An antibody approaching this site on an EfeO-type cupredoxin-like domain-containing protein from unclassified Elusimicrobiota has to solve a problem of mixed charge. Acidic and basic side chains lie close together on loops and strands, with a few small hydrophobic residues among them, so a charge that suits one neighbor may repel the next.

Target sequence: MNKLWVFFAVLLTVNLANAADMEFTVVAIESEGAKFWIPGSLIVKKGSKVKINRVNAIKSEPNTHGYAIDEFGIKQVIARGEPKAVTFTADKTGLFAIYCHQHPKHIGGQLLVIDK

Starting antibody Fv: VH: QVQLTESGPGLVAPSQSLSITCTVSGFSLTFMDLHWVRQPPGKGLEWLVVIRFDGDTRYNSALKSRLSISKDNSKSQVFLKMNSLQTDDTAMYYCARMGTEFYWGQGTTLTVSS VL: DIELTQSPATLSVTPGDSVSLSCRASQSVSSLLHWYQQKSHESPRLLIKYASMLQSGIPSRFSGSGSGTDFTLSINSVETEDFGMYFCQQANDNPYTFGGGTKLEIK

The two are predicted to dock like this:
């Protein structure tokens, strides 16, 4: 009996590992009365699959901090102690605001997508 | 899996004290605030108290003199106590976690009656 | 404490009507305003969180809008299962107060 067929079945499973091309962790902190994400600005290549892990470490009220990048449909509320990831494809070049959509006074940042 | 479960005495006589326990699973009370809310029959929702991740507490001002809250982080339990019960303290009592995601217990009924 | 005033107290409608429920805060709550539905003999059900975010599993006929002090819950084409109580709640600061509720009932 031929055992060679098991070998070909194993080869067909190799293409499963498409992880994020770029992964970041950003932390919401409070310092001297200001609340912001750090790092506040990110740089990626066009076409990258990007993962951003958000961790809220702010102790004061309210217990949430917003993370929004409008051009990529990102708008999430991140509560203290509830880390959340988002994954998106950076499919357009430019400089895009990263901001807290809950509080207009918070320090914002930027996502830069470069074409290379 | 996040779960919150209230347990309490069910029926209590007037002037006595209430003690209700919220047992949580799937998260740590060292990171999360926990809220208590009640609802009298046929009436609206009334926020009672929060115990915060760091142990700080905030009370409904109208009930502050009769309420206390504490927790045991290692047992994943939050304890609500209310003194000097009256018949209008009859309600469904809920514990809840309110943040990015929202989780409510199923509630426990307290009836204050002679 | 931040007071939330819901209006109207009762809203009588026919299935298929579109309706709007109001919640007004005594001071700004930014976007930290939540909407719950409660049917007879049931626990409250979160519909909308943070003014406009539809909760997972809630039908798209529900939507929320507003910021600061004035908030609206909208229901496009009311269905028979939508009748019941609706409460708003603010989460800008403790106490996380509730509104008095709006009853949505069949006409």
């Amino acid at each position: 009996m031929n055992k060679l067929w098991v070998f070909f079945a194993v080869l067909l499973t190799v293409n499963l590992a498409n992880a994020a091309d770029m992964e970041f962790t950003v932390v919401a902190i409070e310092s001297e009365g200001a609340k912001f994400w750090i790092p506040g600005s990110l740089i990626v290549k066009k076409g990258s699959k990007v993962k951003i892990n958000r961790v809220n470490a702010i102790k004061s009220e309210p217990n949430t901090h917003g993370y929004a990048i409008d051009e990529f449909g990102i708008k999430q509320v991140i509560a203290r102690g509830e880390p959340k990831a988002v994954t998106f494809t950076a499919d357009k070049t430019g400089l895009f605001a990263i901001y807290c959509h809950q509080h207009p006074k918070h320090i914002g940042g930027q996502l830069l997508v470069i074409d290379k | 899996q996040v779960q919150l479960t209230e347990s309490g005495p069910g029926l209590v006589a007037p002037s006595q004290s209430l003690s209700i326990t919220c047992t949580v699973s799937g998260f740590s009370l060292t990171f999360m605030d926990l809220h208590w809310v009640r609802q009298p029959p046929g009436k609206g929702l009334e926020w009672l108290v929060v115990i915060r991740f760091d142990g700080d507490t905030r009370y409904n001002s109208a009930l502050k003199s009769r309420l206390s809250i504490s927790k045991d982080n290692s047992k994943s339990q939050v304890f609500l106590k209310m003194n000097s019960l009256q018949t209008d303290d009859t309600a469904m009592y809920y514990c809840a976690r309110m943040g990015t995601e929202f989780y409510w217990g199923q509630g426990t009924t307290l009836t204050v009656s002679s | 404490d931040i007071e939330l005033t819901q209006s109207p107290a009762t809203l009588s409608v026919t299935p298929g009507d579109s309706v709007s429920l109001s919640c007004r805060a005594s001071q700004s709550v930014s976007s930290l305003l939540h909407w719950y539905q409660q049917k007879s003999h049931e626990s409250p059900r979160l519909l909308i969180k943070y003014a406009s975010m539809l909760q997972s599993g809630i039908p798209s006929r529900f939507s929320g809008s507003g910021s600061g002090t004035d908030f609206t819950l909208s229901i496009n084409s009311v269905e028979t299962e939508d009748f019941g109580m609706y409460f708003c709640q603010q989460a800008n600061d403790n106490p996380y107060t509730f509104g008095g509720g709006t009853k949505l009932e069949i006409k």

All structures here are computed, and each rise or fall in binding is a prediction that no experiment has checked. Numbering is sequential along each chain. Antibody residues are marked VH or VL, and each mutant is made from the template, the best design so far.

## Mutant 1: both third CDRs

VH M98L, VH T100N and VL D93S together come out far behind in the prediction. In the template, VH T100 hydrogen-bonds to the target backbone at V77 and A79 and rests against target E82 and K84, while the other two residues only graze the target. Losing the threonine's fit is a plausible cause, but the mutant has no reliable pose in which to check.

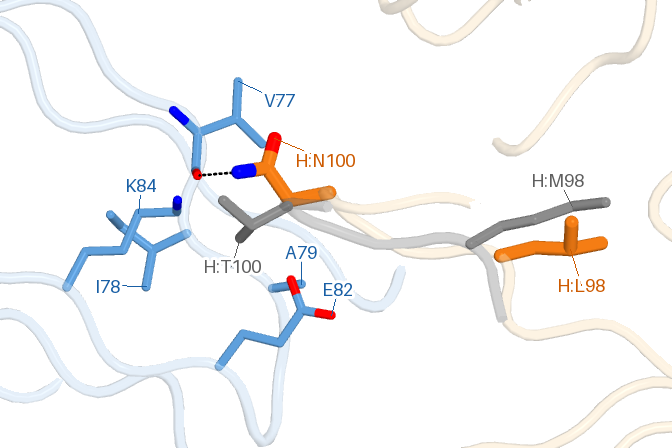
VH T100N and M98L near target V77, A79, E82 and K84, with old side chains gray, new ones orange and target residues blue. Here and below, any dashes link polar atoms that lie close in one sampled model; the discussion ignores those that don't recur across predictions.

## Mutant 2: two rings and a glutamate

With VH F53Y, VH E101P and VL Y50D, predicted affinity falls sharply, and the placement becomes uncertain. VH F53 lay against target K59 and R80, and VL Y50 covered target T64 and V77. VH E101 formed a salt bridge to target K84 and a backbone hydrogen bond to E82. Proline has neither a charge nor a backbone NH, and aspartate is a poor cover for valine, so either could contribute.

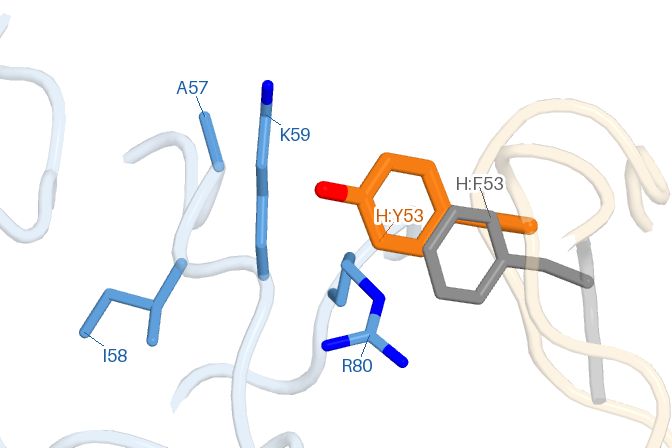
VH F53Y near target A57, K59 and R80.

## Mutant 3: the second CDRs

Pairing VH R52A with VL Y50L puts the mutant well behind in the prediction. VH R52 bonded to the target's K59 backbone and paired with E61, though it also sat near the like-charged R80. Alanine can make neither bond, and leucine lacks the flat face of VL Y50. With no dependable model of the complex, the two effects cannot be separated.

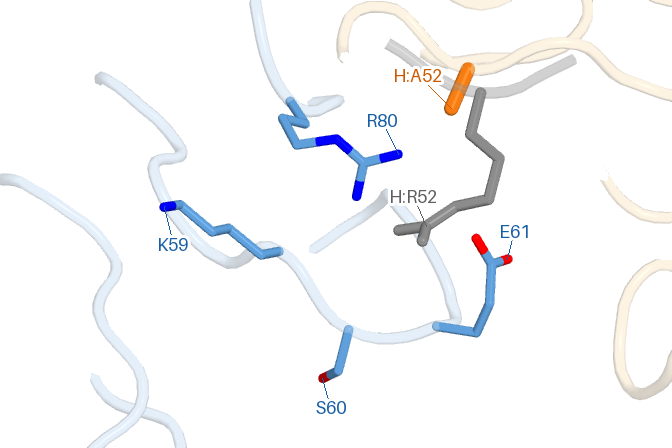
VH R52A near target K59, E61 and R80, with the mutant laid onto the template's pose.

## Mutant 4: the light chain

Predicted affinity drops steeply with VL Y50T and VL N94R. Threonine offers target T64 and V77 much less surface than tyrosine. VL N94 only brushed target E61, and although arginine could pair with that acid, no convincing pose emerges to show it.

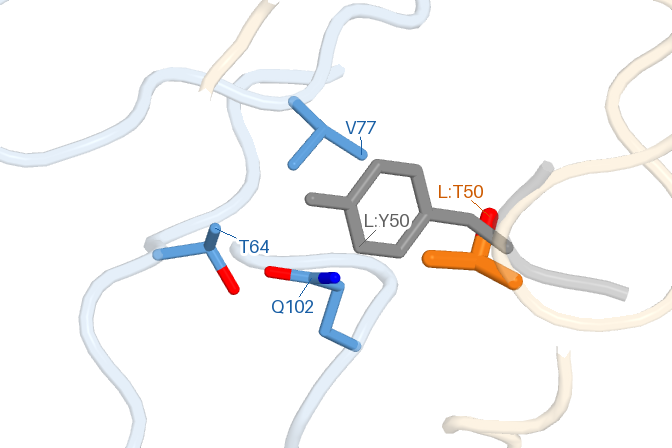
VL Y50T near target T64, V77 and Q102, with the mutant laid onto the template's pose.

## Mutant 5: CDR-H1 and CDR-H2

VH M32Y, D33S and R52Q come out ahead in the prediction, and this mutant becomes the template. Where methionine lay on target G81 and E82, VH Y32 covers E82 and P83 and hydrogen-bonds to the P83 backbone. VH S33 gives up the aspartate's salt bridge to target R80, but removes a negative charge near E61 and makes a backbone-to-backbone bond with G81.

VH Q52 gives up the arginine's bonds to target K59 and E61 and rests against R80, which now forms salt bridges with VH D54 and D56. Nearby, VH F53 shifts onto target G81, and VH T100 loses its bond to V77. Relief of two like-charge pairings may explain the gain, though no single edit can be credited.

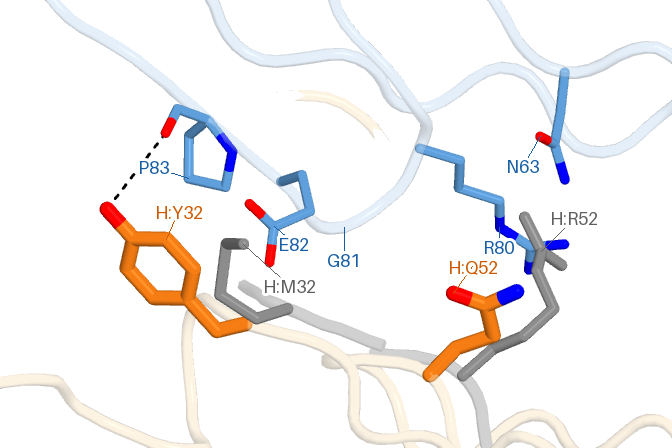
VH M32Y and R52Q near target N63, R80, E82 and P83, with the old antibody laid onto the new pose.

## Mutant 6: proline and tryptophan

VH S33P with VL Y50W lowers predicted affinity by a large margin. VL W50 still covers target T64 and V77. VH P33 touches target G81 and E82, but the backbone bond to G81 is gone, as might be expected of a residue with no NH to donate. VH R97 also stops packing against target E82. The missing bond is a likely cost, although the bulkier tryptophan may share the blame.

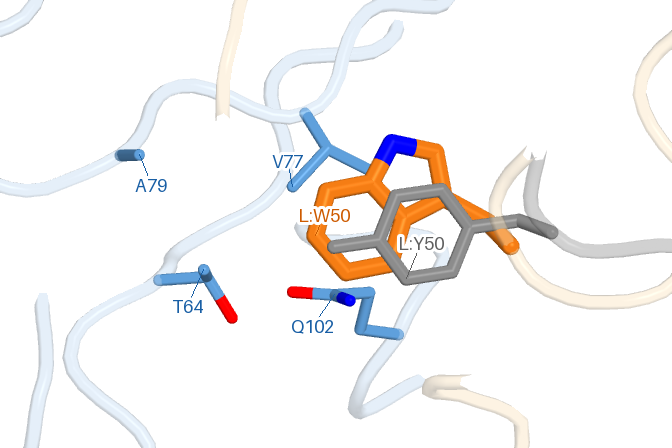
VL Y50W near target T64, V77 and Q102.

## Mutant 7: changes of size

The prediction places VH S33F, VH D54G and VL Y50S far behind, without settling on a pose. Phenylalanine may crowd the close approach of VH S33 to target G81. Glycine removes the salt bridge from VH D54 to target R80, and serine takes the ring off T64 and V77.

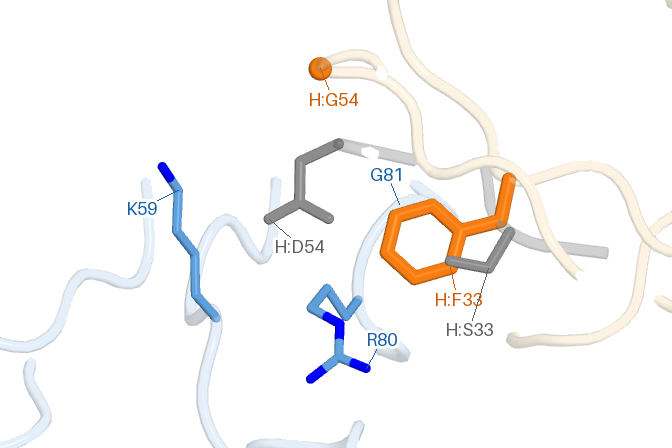
VH S33F and D54G near target K59, R80 and G81.

## Mutant 8: adding and removing a ring hydroxyl

Combining VH T100Y, VL Y50F and VL D93N brings a large fall in predicted affinity. VH T100 nestles among target I78, E82 and K84, bonding to the backbone of A79 and E82, and tyrosine is probably too large for that space. The milder VL edits remove a hydroxyl and a negative charge near target E61. The pose is too uncertain to show their effects.

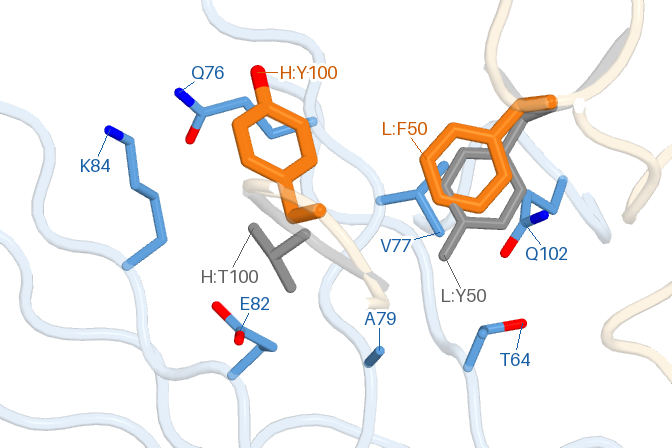
VH T100Y and VL Y50F near target T64, V77, A79, E82 and K84.

## Mutant 9: two arginines and a tyrosine

VH R58K, VH R97L and VL Y50G leave the mutant a long way behind in the prediction. None of the new residues keeps a stable contact. The repulsion between VH R58 and target R80 disappears, but so do the VH R97 salt bridge to E82 and the VL Y50 cover on T64 and V77. VH Y32 and S33 also lose their bonds to the target backbone. New contacts from VH Q52 and F53 to target R80 apparently cannot compensate.

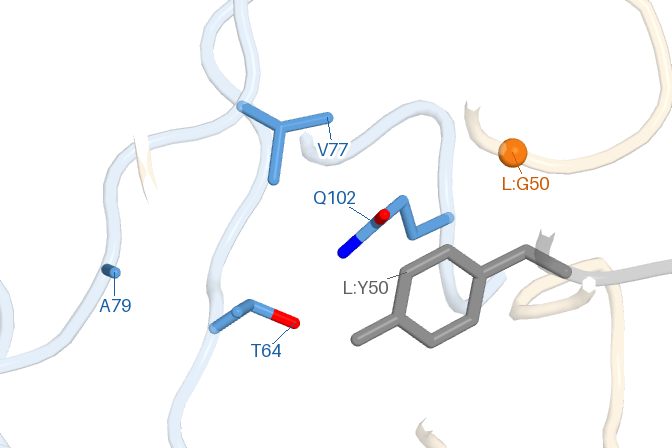
VL Y50G near target T64, V77 and Q102.

## Mutant 10: a glycine and two light-chain residues

For VH G99M, VL M53Q and VL Y96R, predicted affinity is much lower and the binding mode is unresolved. VH G99 lies just within reach of target V77 and A79, where there may be no room for a side chain. VL M53 only skimmed target K75. VL Y96 both touched and hydrogen-bonded to target E61, and a complementary charge need not reproduce that geometry.

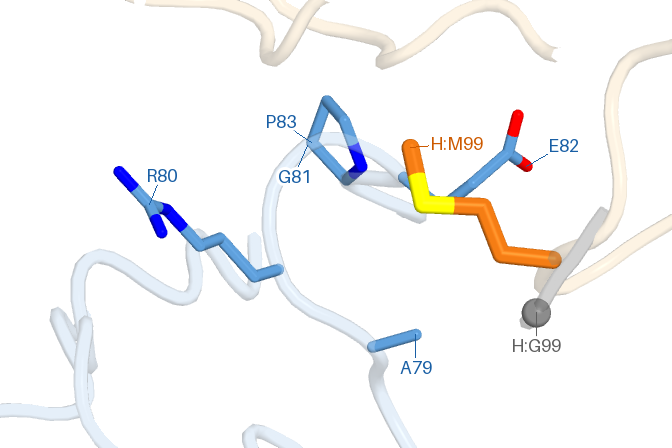
VH G99M near target A79, R80 and E82, with the mutant laid onto the template's pose.

## Mutant 11: polar groups

VH Y32F, VH D56N and VL Y96N send predicted affinity sharply down. VH F32 stays on target E82 and P83 but, lacking the hydroxyl, makes no bond to the P83 backbone. Neither asparagine holds a lasting contact, so the VH D56 salt bridge to target R80 and the VL Y96 bond to E61 vanish. These polar losses probably add up.

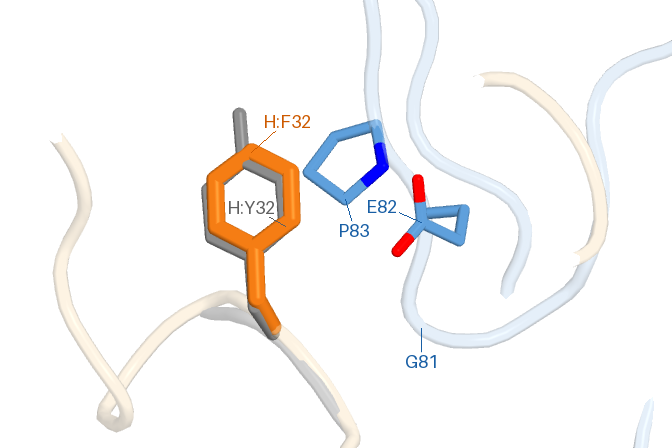
VH Y32F near target G81, E82 and P83.

## Mutant 12: three charges

With VH R97S, VH E101Y and VL D93N, the mutant comes out far behind in the prediction and has no trustworthy pose. VH R97 and E101 paired with target E82 and K84, respectively. Removing both salt bridges likely costs more than neutralizing VL D93 near target E61 could return.

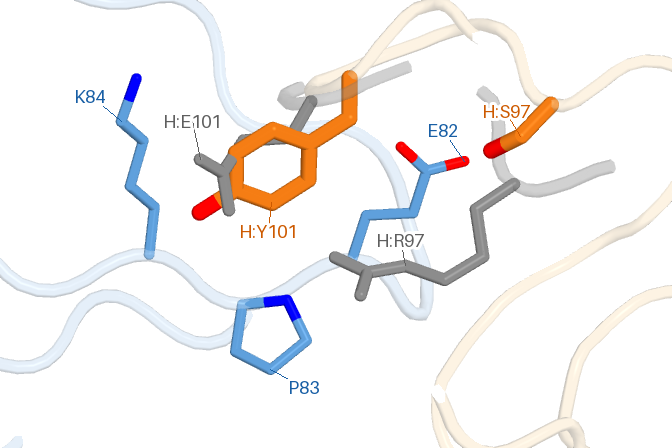
VH E101Y and R97S near target E82, P83 and K84.

## Mutant 13: smaller side chains

Predicted affinity falls heavily after VH F31G, VH D54S and VL Y50F. VH F31 made only glancing contact with target G81 and P83, though glycine could loosen its loop. Serine cannot replace the VH D54 salt bridge to target R80, while VL F50 retains a ring. The model is too unsure of the pose to explain the size of the fall.

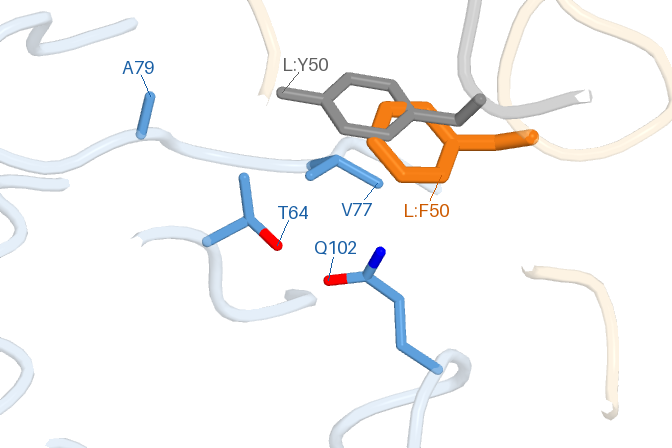
VL Y50F near target T64, V77 and Q102.

## Mutant 14: CDR-H2 and CDR-L1

VH Q52Y and VL S30E raise predicted affinity, and both pass into the new template. VH Y52 keeps the glutamine's contact with target R80 and adds a hydrogen bond to N63. VL S30 had no stable partner, whereas the longer E30 hydrogen-bonds to target H103. VH F53 gains contact with target A57 and VH D56 packs against R80, while VH E101 loses its backbone bond to E82. Both edits reach new partners, and either or both may drive the gain.

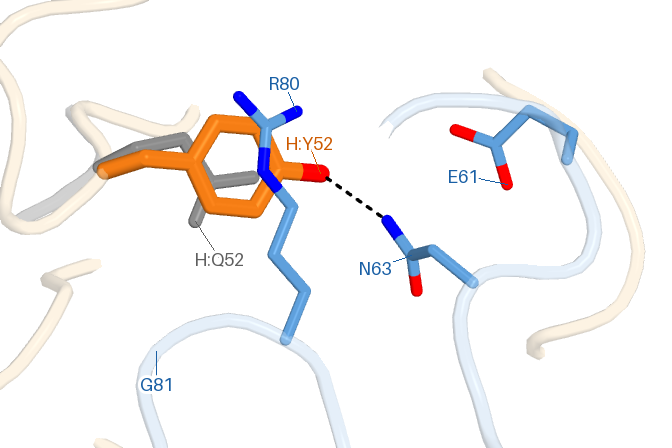
VH Q52Y near target E61, N63 and R80.

## Mutant 15: the CDR-H3 tip and CDR-L3

VH G99F, VH T100V and VL Y96S fall far behind in the prediction, with no credible placement on the target. Valine matches threonine in shape but lacks a hydroxyl to offer the target backbone around A79 and E82. Phenylalanine adds bulk beside it, and serine is probably too short to reach target E61 as VL Y96 did.

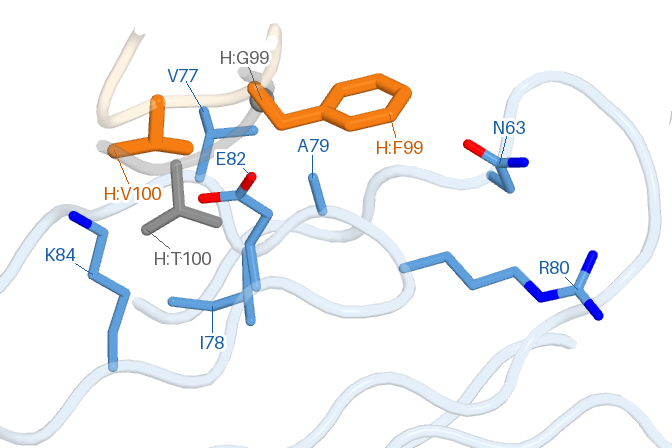
VH T100V and G99F near target V77, A79, E82 and K84.

## Mutant 16: related side chains

Predicted affinity falls with VH F53Y, VH T100S and VL Y50L. VH S100 preserves the bonds to the target backbone at A79 and E82 but loses contact with I78 and K84, suggesting a role for threonine's methyl group. VH Y53 keeps target G81 but loses A57, and VL L50 keeps target V77 but loses T64. VH E101 regains its backbone bond to target E82, while VL K49 comes near the like-charged K84. Thinner packing plausibly accounts for the decline.

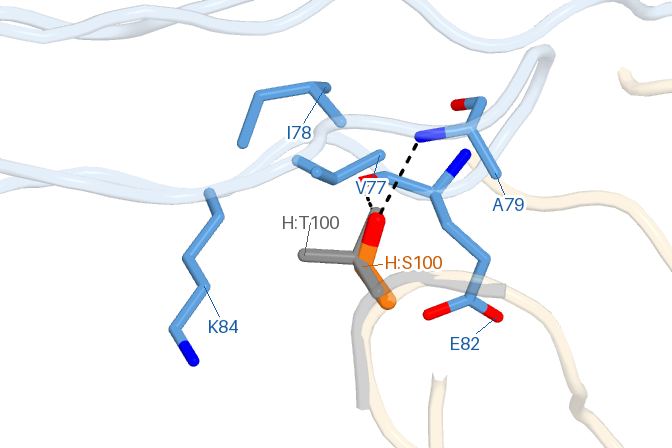
VH T100S near target I78, A79, E82 and K84.

## Mutant 17: rearranging charges

VH Y52D, VH D54S and VL N94R come out behind in the prediction. Two salt bridges form, from VH D52 to target R80 and from VL R94 to target E61. However, VH D54 and D56 both lose their bridges to R80, the bond to target N63 goes, and VH F53 trades A57 for R80. The new pairs seem to be worth less than the arrangement they displace.

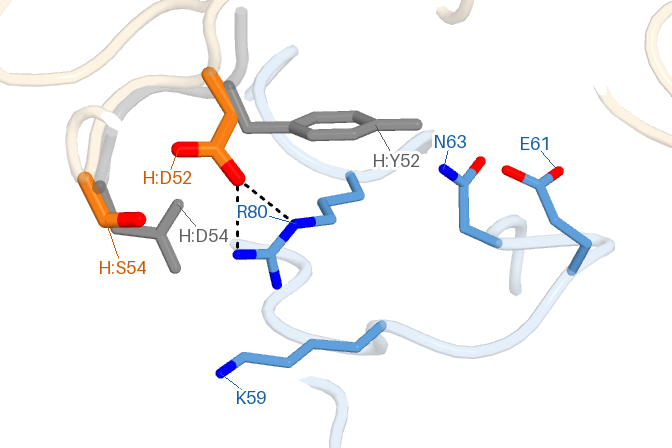
VH Y52D and D54S near target E61, N63 and R80.

## The resulting design

The best design is mutant 14, which carries VH M32Y, D33S and R52Y and VL S30E. It comes out far ahead of the start in the prediction, with a confidently modelled interface.

Final sequence: VH: QVQLTESGPGLVAPSQSLSITCTVSGFSLTFYSLHWVRQPPGKGLEWLVVIYFDGDTRYNSALKSRLSISKDNSKSQVFLKMNSLQTDDTAMYYCARMGTEFYWGQGTTLTVSS VL: DIELTQSPATLSVTPGDSVSLSCRASQSVESLLHWYQQKSHESPRLLIKYASMLQSGIPSRFSGSGSGTDFTLSINSVETEDFGMYFCQQANDNPYTFGGGTKLEIK

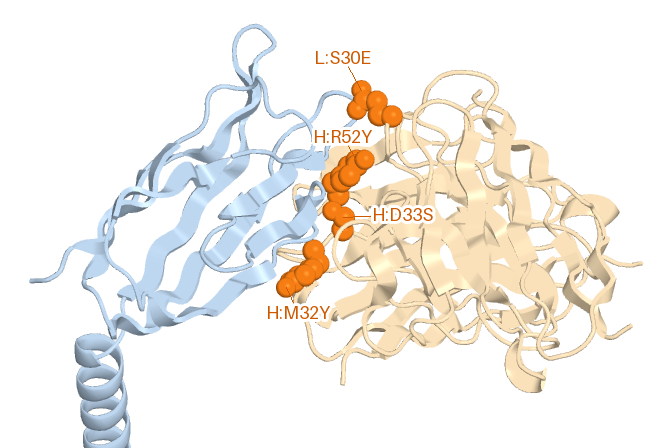
The whole final complex, with the target pale blue, the antibody pale orange and side chains that differ from the start as orange spheres.

## What this target wants

Because every mutant combines edits, preferences at single positions are inferences. The predictions favor an interface centered on target residues 77 to 84. Its exposed backbone suits tyrosine at VH 32, a small residue with a free NH at VH 33, and threonine at VH 100. Its charges are met by VH D54 and D56 at R80, VH R97 at E82 and VH E101 at K84.

Around that center, the predictions favor tyrosine at VH 52 for target R80 and N63, phenylalanine at VH 53 for A57 and G81, and glutamate at VL 30 for H103. VL L32 rests on target P62, VL Y96 bonds to E61, and VL Y50 covers T64 and V77. No mutant replacing either VL tyrosine comes out ahead.

The predictions argue against proline at VH 33, bulk at VH 33, 99 or 100, and removing the charges that pair with target R80, E82 and K84 in the final design. An added salt bridge is no guarantee of higher predicted affinity when it comes at the expense of existing bonds and packing.